# Mutating a minibinder against an ABC transporter ATP-binding protein

The target is the ABC-2 type transport system ATP-binding protein/heme exporter protein A from Cyclonatronum, or possibly one domain of it.

Target sequence: MIFRRIEAEIGPGVHGVAGPNGSGKSTLMKCIAGLIRPDAGKISWEVEGSPLKPQQLYRQLGFSAPYIRMYNELSCTENIRLVCELSGRAVGDDEIRAQLSVTGLQAKTETWYGQLSSGQQQRVRLVSALIKKTPFLLLDEPGTNLDTAGFAYIGSVTAKAREEGQTLIIASNESRELDLCDKIIRIK

Starting 64-residue minibinder: QEIYAHLGMSFLDIASVLLNRAKGRPNDEKRNIESILKRERKHPEDEDFSDEEFNKIIAQLGIR

The predicted pose of the binder on its target:
């Protein structure tokens, strides 16, 4: 078993999932994202007091993680537009480029994703999760491969989530990321 | 298993979006989309649709 039983009620705000590598943080994040079924127990989601069916979750949730892939044969802009269209959002290319520019990718918007460094790819994945503007946002190890400026961007994401009443969950084993969180769920 | 940023949306949903974006595009871009769709098709033993149905979807790209 990768992790212990967890009971939690998670609402608006910034929440941490803390634990060492191999403790099951990513497995838990995938369960919360509706990508895998838990071996035991239940997970439920509510928006404005109304329960969500698992099929509705994609449009209500943004997810970025080191193991999330995008298409190497598509540009940064094209990859993000695909994610927006699948989530039912009409986001123009100018807005997509503006969001990429915030992460420092303004010179790379039309570069093929497969030609980017790992840190640049992580920034594209972050934009794809954030641009959906969803009530739930899941970030698994978001500061990995980011310099000080990139980490400051993660800080701004947490501040915005609090301001807008978003439910943000950050999985991390790093104190600087956990320090951004209002509440921490620890797993062994 | 690979997890894409579309978070496990069905092949048909992905194909619908990509086919629509391919309309009027050059053949090299359509071939990139064809490559993606062939890769996104789940293993044949796990898929909900036949090779014939898949080939009809690919044909909608209009390459050639």
């Amino acid at each position: 078993m990768i992790f212990r039983r967890i009971e939690a009620e998670i609402g608006p705000g910034v929440h941490g999932v803390a634990g060492p590598n191999g403790s099951g943080k990513s497995t838990l994040m995938k369960c919360i994202a509706g990508l895998i079924r838990p071996d035991a127990g239940k997970i439920s989601w509510e928006v404005e007091g109304s329960p969500l069916k698992p099929q509705q979750l994609y449009r209500q949730l943004g997810f970025s993680a080191p193991y999330i892939r995008m298409y190497n044969e598509l540009s940064c802009t094209e990859n993000i537009r695909l994610v927006c269209e699948l989530s039912g959002r009409a986001v123009g290319d100018d807005e997509i480029r503006a969001q990429l520019s915030v992460t420092g990718l303004q010179a790379k918007t039309e570069t093929w994703y497969g030609q980017l460094s790992s840190g640049q790819q992580q920034r594209v994945r972050l934009v794809s999760a954030l641009i959906k503007k969803t009530p739930f946002l899941l970030l698994d190890e978001p500061g990995t491969n980011l310099d000080t400026a990139g980490f400051a961007y993660i800080g701004s994401v947490t501040a915005k989530a609090r301001e807008e009443g978003q439910t943000l969950i950050i999985a991390s084993n790093e104190s600087r990321e956990l320090d951004l969180c209002d509440k921490i769920i620890r797993i062994k | 298993q690979e997890i894409y940023a579309h978070l496990g949306m069905s092949f048909l949903d992905i194909a619908s979006v990509l086919l629509n974006r391919a309309k009027g595009r050059p053949n090299d871009e359509k071939r990139n989309i064809e490559s993606i769709l062939k890769r996104e098709r789940k293993h044949p033993e796990d898929e909900d649709f036949s090779d014939e149905e898949f080939n009809k979807i690919i044909a909608q790209l209009g390459i050639r």

The site centres on a target loop running from Y67 to L74. The binder's N-terminal loop lies along it, with I3 and A5 hydrogen-bonded backbone to backbone with target R69, while binder L7 reaches a hydrophobic patch of target L35, Y58 and F63. Binder helix 1 faces a target helix that mixes charges (E78, R81, E85) with leucines (L82, L86). Binder helix 2 covers target Y71, E73 and L74.

Every structure and every change in binding described here is a prediction, and none is a measurement. Each candidate carries mutations to the binder and is compared with the current lead from which it is made.

## 1. Positions 7 and 21

With L to M at position 7 and R to M at position 21, the candidate ranks better than the starting design and becomes the current lead. Binder M7 meets target L35, Y58 and F63, just as the leucine does. Binder R21 hydrogen-bonds to the backbone of target E78 but sits near the positive target R81, whereas M21 simply rests against E78. Relief of that repulsion is a plausible cause, though the mutations are not tested separately.

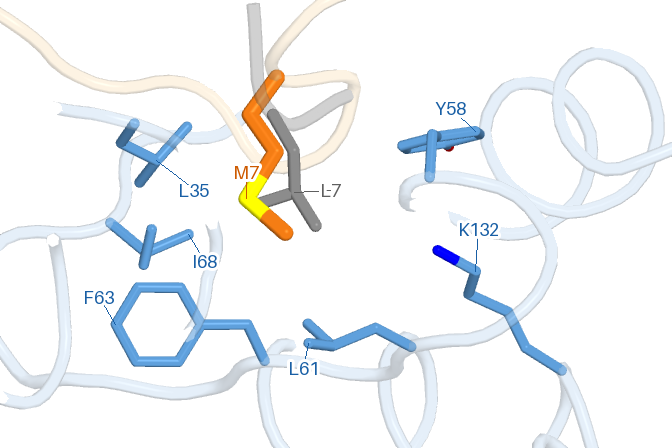
L to M at position 7, with the old side chain gray, the new one orange, and target residues including L35, Y58 and F63 blue. Dashes in these pictures mark polar contacts in a single prediction; the text follows the consensus of the predictions, so the two can differ.

## 2. Positions 25, 32, 40 and 62

The mutations are R to K at position 25, N to D at position 32, E to Q at position 40 and G to A at position 62. Computed binding goes up, and all four are carried forward. Binder R25 is another positive charge near target R81, while K25 forms a salt bridge with target E78, which may account for the gain. Binder D32 stays against target E73, Q40 keeps the hydrogen bond to target Y71, and position 62 makes no lasting contact.

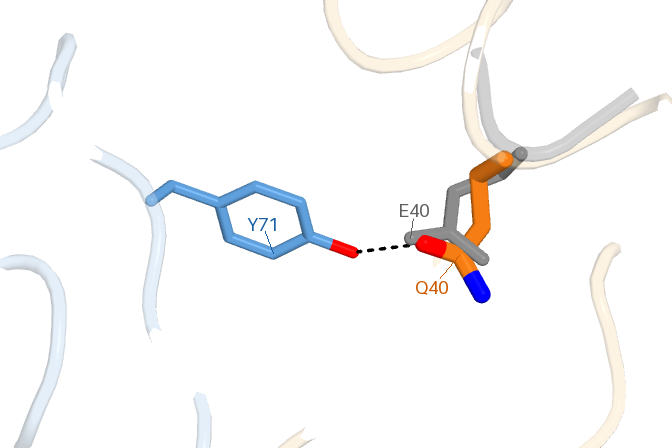
E to Q at position 40, beside target Y71.

## 3. Positions 21, 40, 45 and 62

This candidate has M to R at position 21, Q to E at position 40, E to Q at position 45 and A to G at position 62. It ranks far worse and is dropped. In the current lead, M21 lies across target E78, R81 and L82. Arginine gains a salt bridge with target E85 but returns a positive charge to the vicinity of R81, and binder K25 loses its bridge to target E78. That trade is the likeliest problem, since binder E40 still hydrogen-bonds to target Y71 and the other positions lie off the interface.

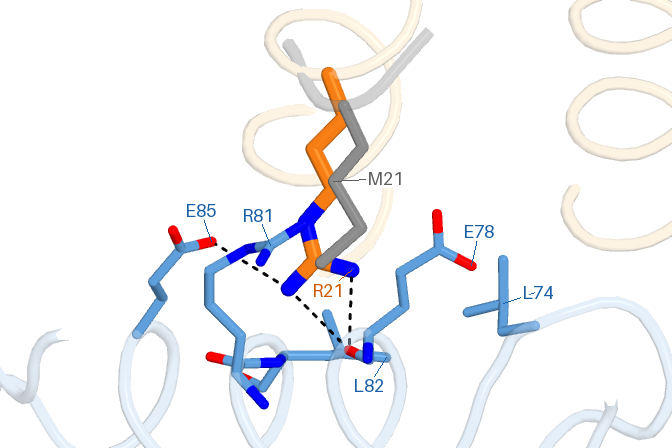
M to R at position 21, among target E78, R81, L82 and E85.

## 4. Positions 17, 21, 39 and 40

Combining V to L at position 17, M to Q at position 21, R to Q at position 39 and Q to N at position 40 gives a candidate far inferior by the score. It cannot be placed reliably on the target, so only the old contacts offer clues. Binder V17 and M21 both touch target L82, R39 pairs with target E73, and Q40 hydrogen-bonds to target Y71. Disturbing both contacting helices at once may be too much. The current lead stands.

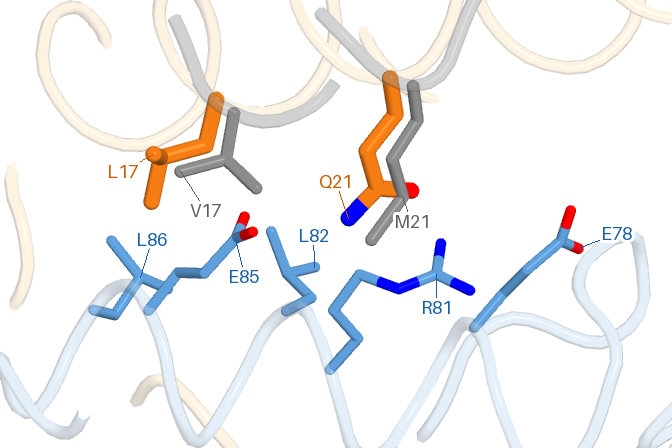
V to L at position 17 and M to Q at position 21, with target E78, R81, L82, E85 and L86.

## 5. Positions 4 and 18

After Y to R at position 4 and L to E at position 18, computed binding goes down sharply, and neither is kept. In the current lead, Y4 lies along target R69, M70 and Y71, and L18 touches target L82. The candidate has no trustworthy bound structure. One reading is that both mutations put charges where nonpolar surface is buried, with the new arginine also facing target R69.

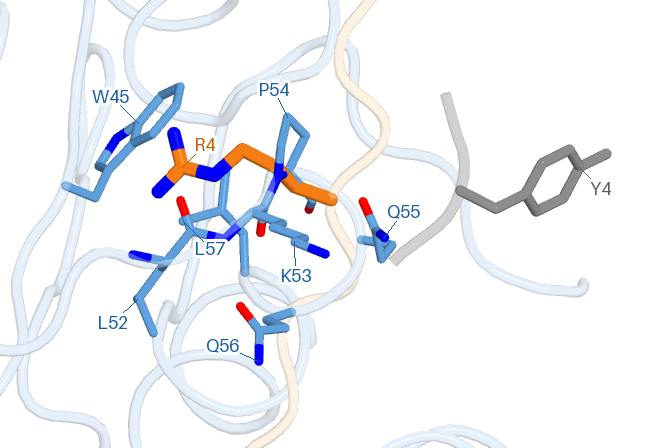
Y to R at position 4, laid onto the earlier design's pose, with target W45 and L52 through L57.

## 6. Positions 5 and 17

A to E at position 5 and V to R at position 17 leave the ranking about the same, so the current lead stays. Binder E5 keeps the backbone bond to target R69, adding a hydrogen bond to target Y58 and a salt bridge with target K132. Binder R17 covers target L82, E85 and L86 as valine does. However, binder I3, M7 and M21 lose touch with target L35, F63 and L82, respectively. Polar gains and hydrophobic losses may cancel.

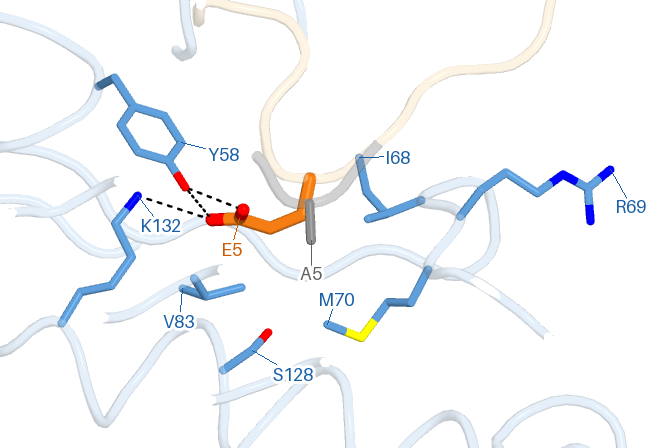
A to E at position 5, with target Y58, R69, V83 and K132.

## 7. Positions 9 and 36

Carrying M to W at position 9 and I to Y at position 36, the candidate underperforms heavily in silico and is discarded. Binder W9 keeps target Y58 and L86 and also reaches R59 and S87. Binder Y36 hydrogen-bonds to target N72 and E73 but gives up isoleucine's close fit against E73 and L74. The added contacts evidently do not pay, perhaps because of the lost nonpolar fit or the bulk of either ring.

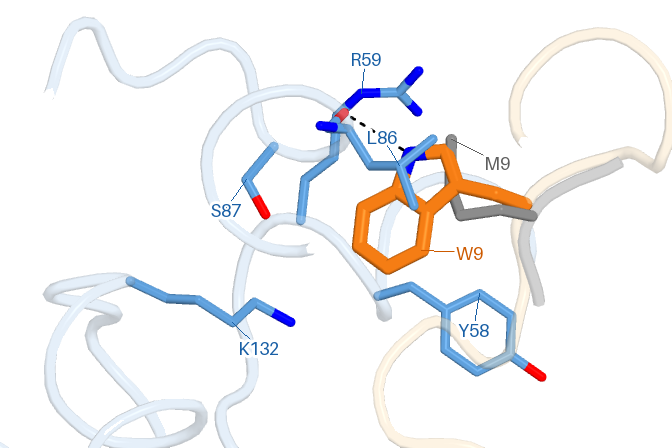
M to W at position 9, near target Y58, R59, L86 and S87.

## 8. Positions 9 and 13

Here the mutations are M to F at position 9 and D to W at position 13. The pair ranks worse and is not retained. Binder F9 touches target Y58 and L86 as methionine does, and residue 13 only grazes L86 in either form. The contacts do not explain the drop.

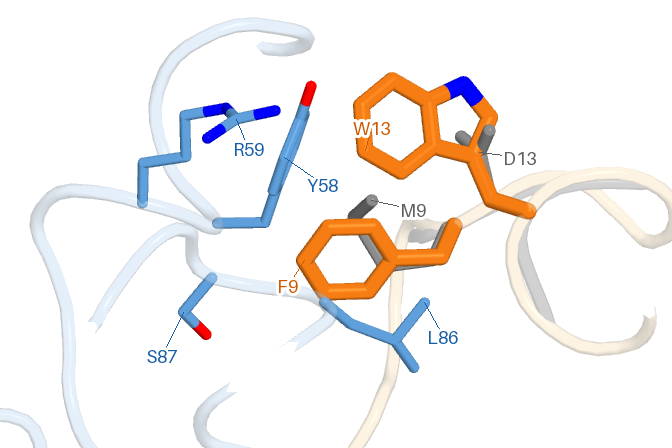
M to F at position 9 and D to W at position 13, with target Y58, R59, L86 and S87.

## 9. Positions 10 and 46

S to P at position 10 and D to N at position 46 yield a candidate superior by the score, which becomes the current lead. Neither position engages the target consistently, before or after, so contacts offer no explanation. Proline might stiffen the loop entering helix 1, and asparagine removes a negative charge, but either cause is conjecture.

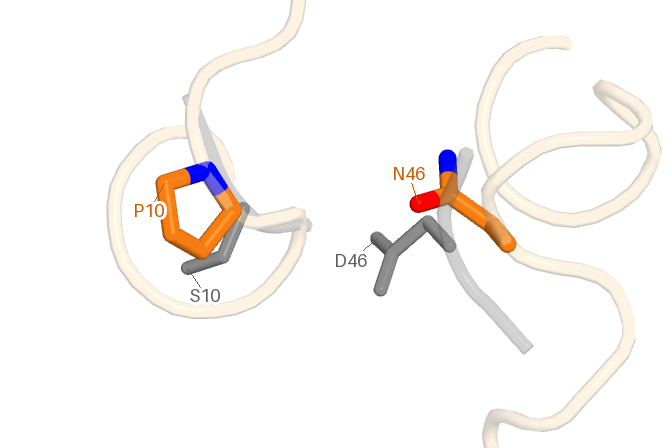
S to P at position 10 and D to N at position 46, with no target residue near enough to draw.

## 10. Positions 7, 21, 36 and 39

The candidate combines M to Y at position 7, M to W at position 21, I to Y at position 36 and R to H at position 39. Computed binding goes down steeply, and the current lead is unchanged. No dependable arrangement of the complex emerges. Large rings replace aliphatic side chains that fit against target F63, L82 and L74, and the arginine paired with target E73 is gone. Crowding and the loss of that charge are both plausible causes.

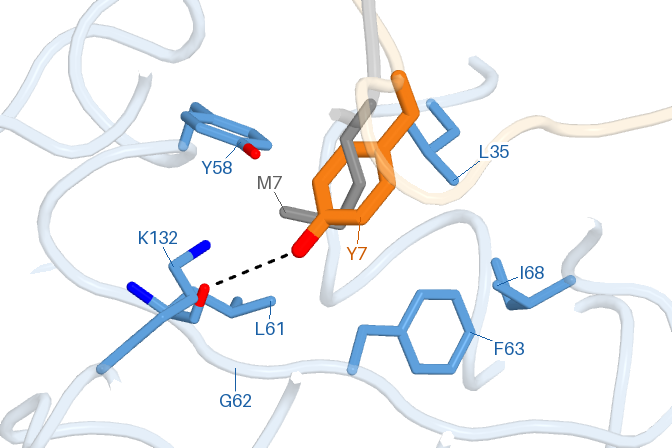
M to Y at position 7, with target L35, Y58, L61 and F63.

## 11. Positions 3, 5, 7 and 25

With I to F at position 3, A to F at position 5, M to E at position 7 and K to R at position 25, the candidate roughly ties the current lead and does not replace it. Binder F5 reaches beyond target M70 to Y58, Y71, L82, V83 and L86. Against that, F3 no longer nestles against target Y67 and I68, and E7 loses target Y58 and F63. Binder R25 keeps the bridge to target E78 but approaches R81. The tie may hide opposing effects.

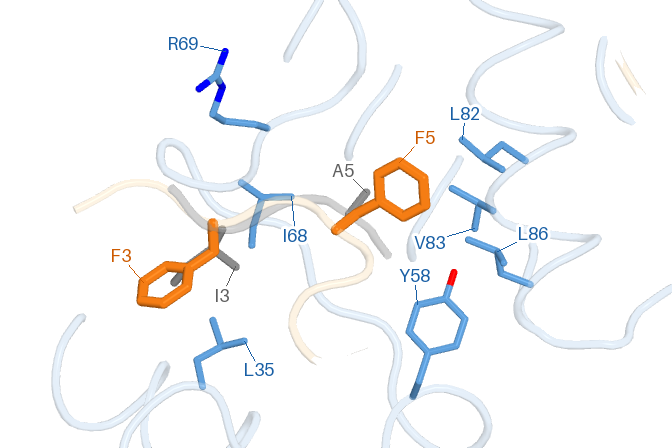
A to F at position 5 and I to F at position 3, with target L35, Y58, I68, L82 and L86.

## 12. Positions 21 and 40

M to V at position 21 together with Q to M at position 40 is inferior by the score and is set aside. The shorter V21 touches target E78 but no longer R81 or L82. Binder M40 still leans on target Y71, without the hydrogen bond. Lost reach, lost hydrogen bonding or both could be responsible.

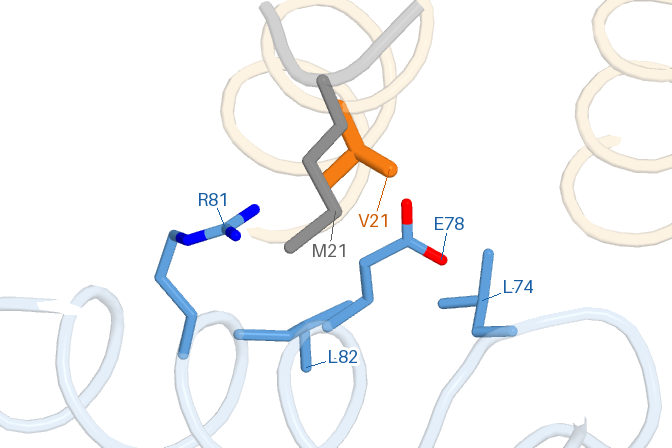
M to V at position 21, facing target L74, E78, R81 and L82.

## 13. Positions 3, 7, 17 and 42

The mutations are I to Y at position 3, M to F at position 7, V to S at position 17 and K to A at position 42. Computed binding holds about level, and none is adopted. Binder Y3 retains target K30, L35 and the backbone bond to R69, but loses Y67 and I68. Binder F7 occupies the same patch as methionine, S17 trades nonpolar contact for a hydrogen bond to target E85, and position 42 stays off the interface. Binder M21 shifts from target R81 and L82 toward L74. The site appears to tolerate this combination.

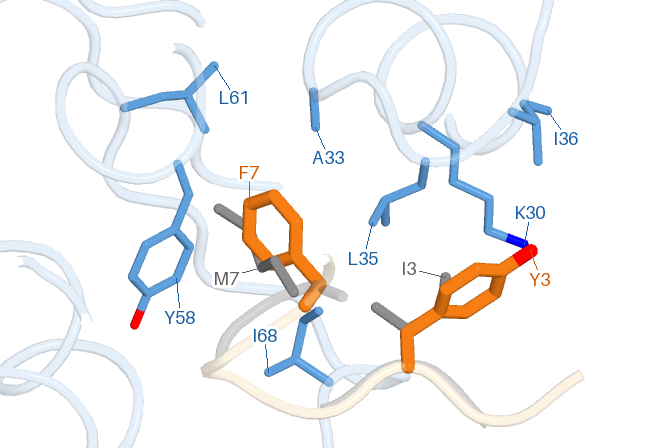
I to Y at position 3 and M to F at position 7, with target K30, L35, Y58 and I68.

## 14. Positions 33 and 40

A candidate with I to T at position 33 and Q to Y at position 40 underperforms in silico and is dropped. Binder T33 loses a marginal contact with target L74. Binder Y40 merely brushes target Y71, where glutamine sits close and hydrogen-bonds, and binder Y4 slips off target M70. As in candidate 12, losing the bond to Y71 accompanies a decline, which suggests that it matters.

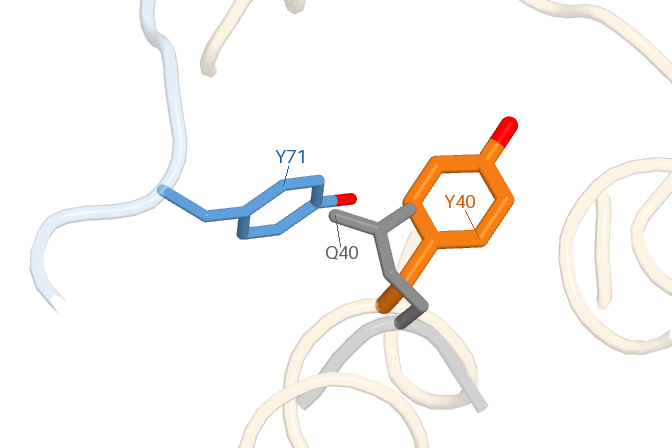
Q to Y at position 40, next to target Y71.

## 15. Positions 43 and 55

With H to M at position 43 and N to K at position 55, the candidate outperforms the current lead in silico and takes its place. Position 43 is in a loop and position 55 in helix 3, and neither has a persistent target contact in either design. An effect on the binder's own fold or charge is possible, but the interface shows no cause.

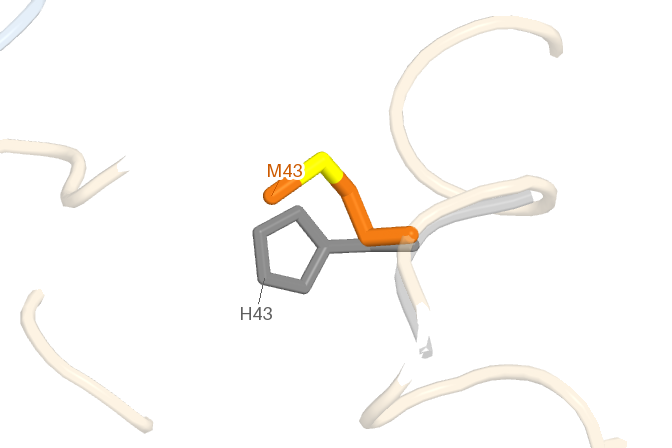
H to M at position 43, with no target residue within drawing range.

## 16. Positions 5 and 21

A to F at position 5 and M to Y at position 21 send computed binding down, so neither is kept. Binder F5 again reaches target Y71, L82, V83 and L86, while Y21 keeps methionine's neighbours and hydrogen-bonds to target E78 and R81. The cost may lie elsewhere: binder K25 loses its salt bridge with E78, binder E29 comes near that same negative charge, and Y4 loses target M70. Since F5 also appears in a tie, in candidate 11, suspicion falls tentatively on the tyrosine.

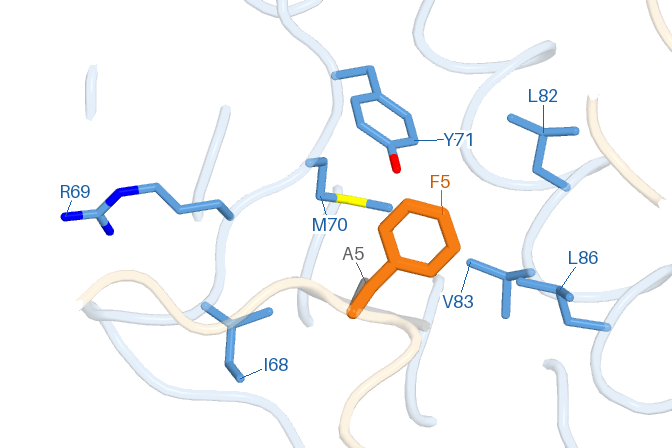
A to F at position 5, among target M70, Y71, L82, V83 and L86.

## 17. Positions 2 and 3

Following E to D at position 2 and I to V at position 3, the ranking is essentially unchanged and the current lead remains. Binder D2 preserves the salt bridge with target R69. The smaller V3 loses target K30 and L35 but holds Y67, I68 and the backbone bond to R69. Shorter side chains seem acceptable here while those links to R69 survive.

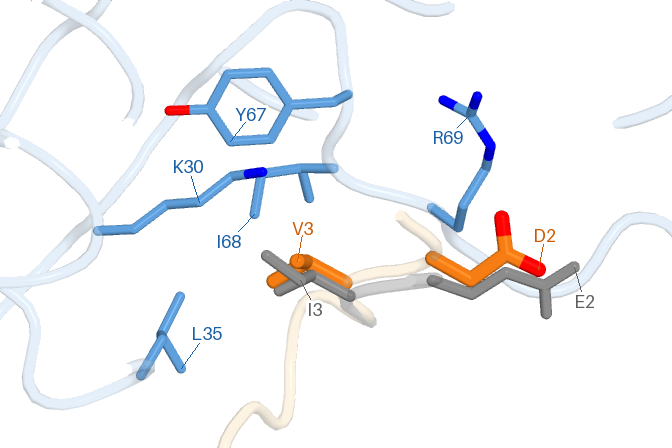
I to V at position 3 and E to D at position 2, with target K30, L35, Y67, I68 and R69.

## The resulting design

Candidate 15 is the best overall. It ranks far better than the start, and its interface is predicted with confidence. It carries M7 and M21 from candidate 1; K25, D32, Q40 and A62 from candidate 2; P10 and N46 from candidate 9; and its own M43 and K55.

Final sequence: QEIYAHMGMPFLDIASVLLNMAKGKPNDEKRDIESILKRQRKMPENEDFSDEEFKKIIAQLAIR

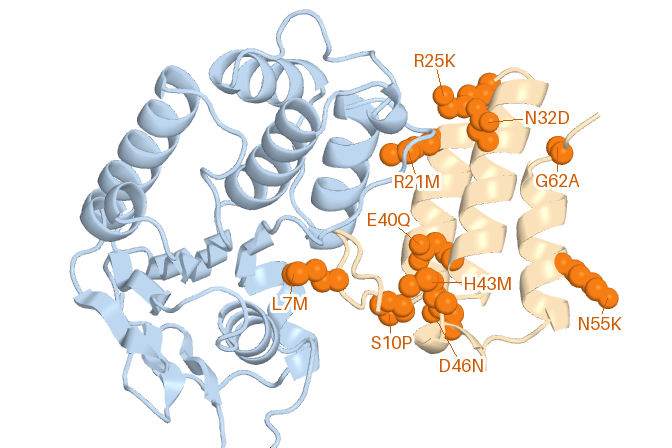
The whole final complex, with the target pale blue, the binder pale orange and side chains that differ from the start as orange spheres.

## What this target wants from a binder

Mutations always come in groups here, so preferences at single positions are inferences. The predictions favor an N-terminal loop whose backbone pairs with target R69 through positions 3 and 5, where side chains can vary. Around it sit an acid at position 2, Y4 along target R69 to Y71, and the unvaried H6 bonded to Y71. Methionine suits positions 7 and 9 beside target Y58, and phenylalanine appears tolerable at 7.

Along the target helix, the predictions favor a flexible, uncharged methionine at binder position 21 and a lysine at 25 paired with target E78, while position 17 is more permissive. On binder helix 2, they favor an aliphatic I36 against target L74, D32 and R39 beside target E73, and a Q40 that hydrogen-bonds to target Y71. Positions away from the interface can also raise computed binding.

They disfavor a positive charge at binder position 21 near target R81, aromatic rings at 9, 21, 36 or 40, and charges introduced together at 4 and 18. Added contacts bring no dependable predicted gain, especially when they displace existing ones.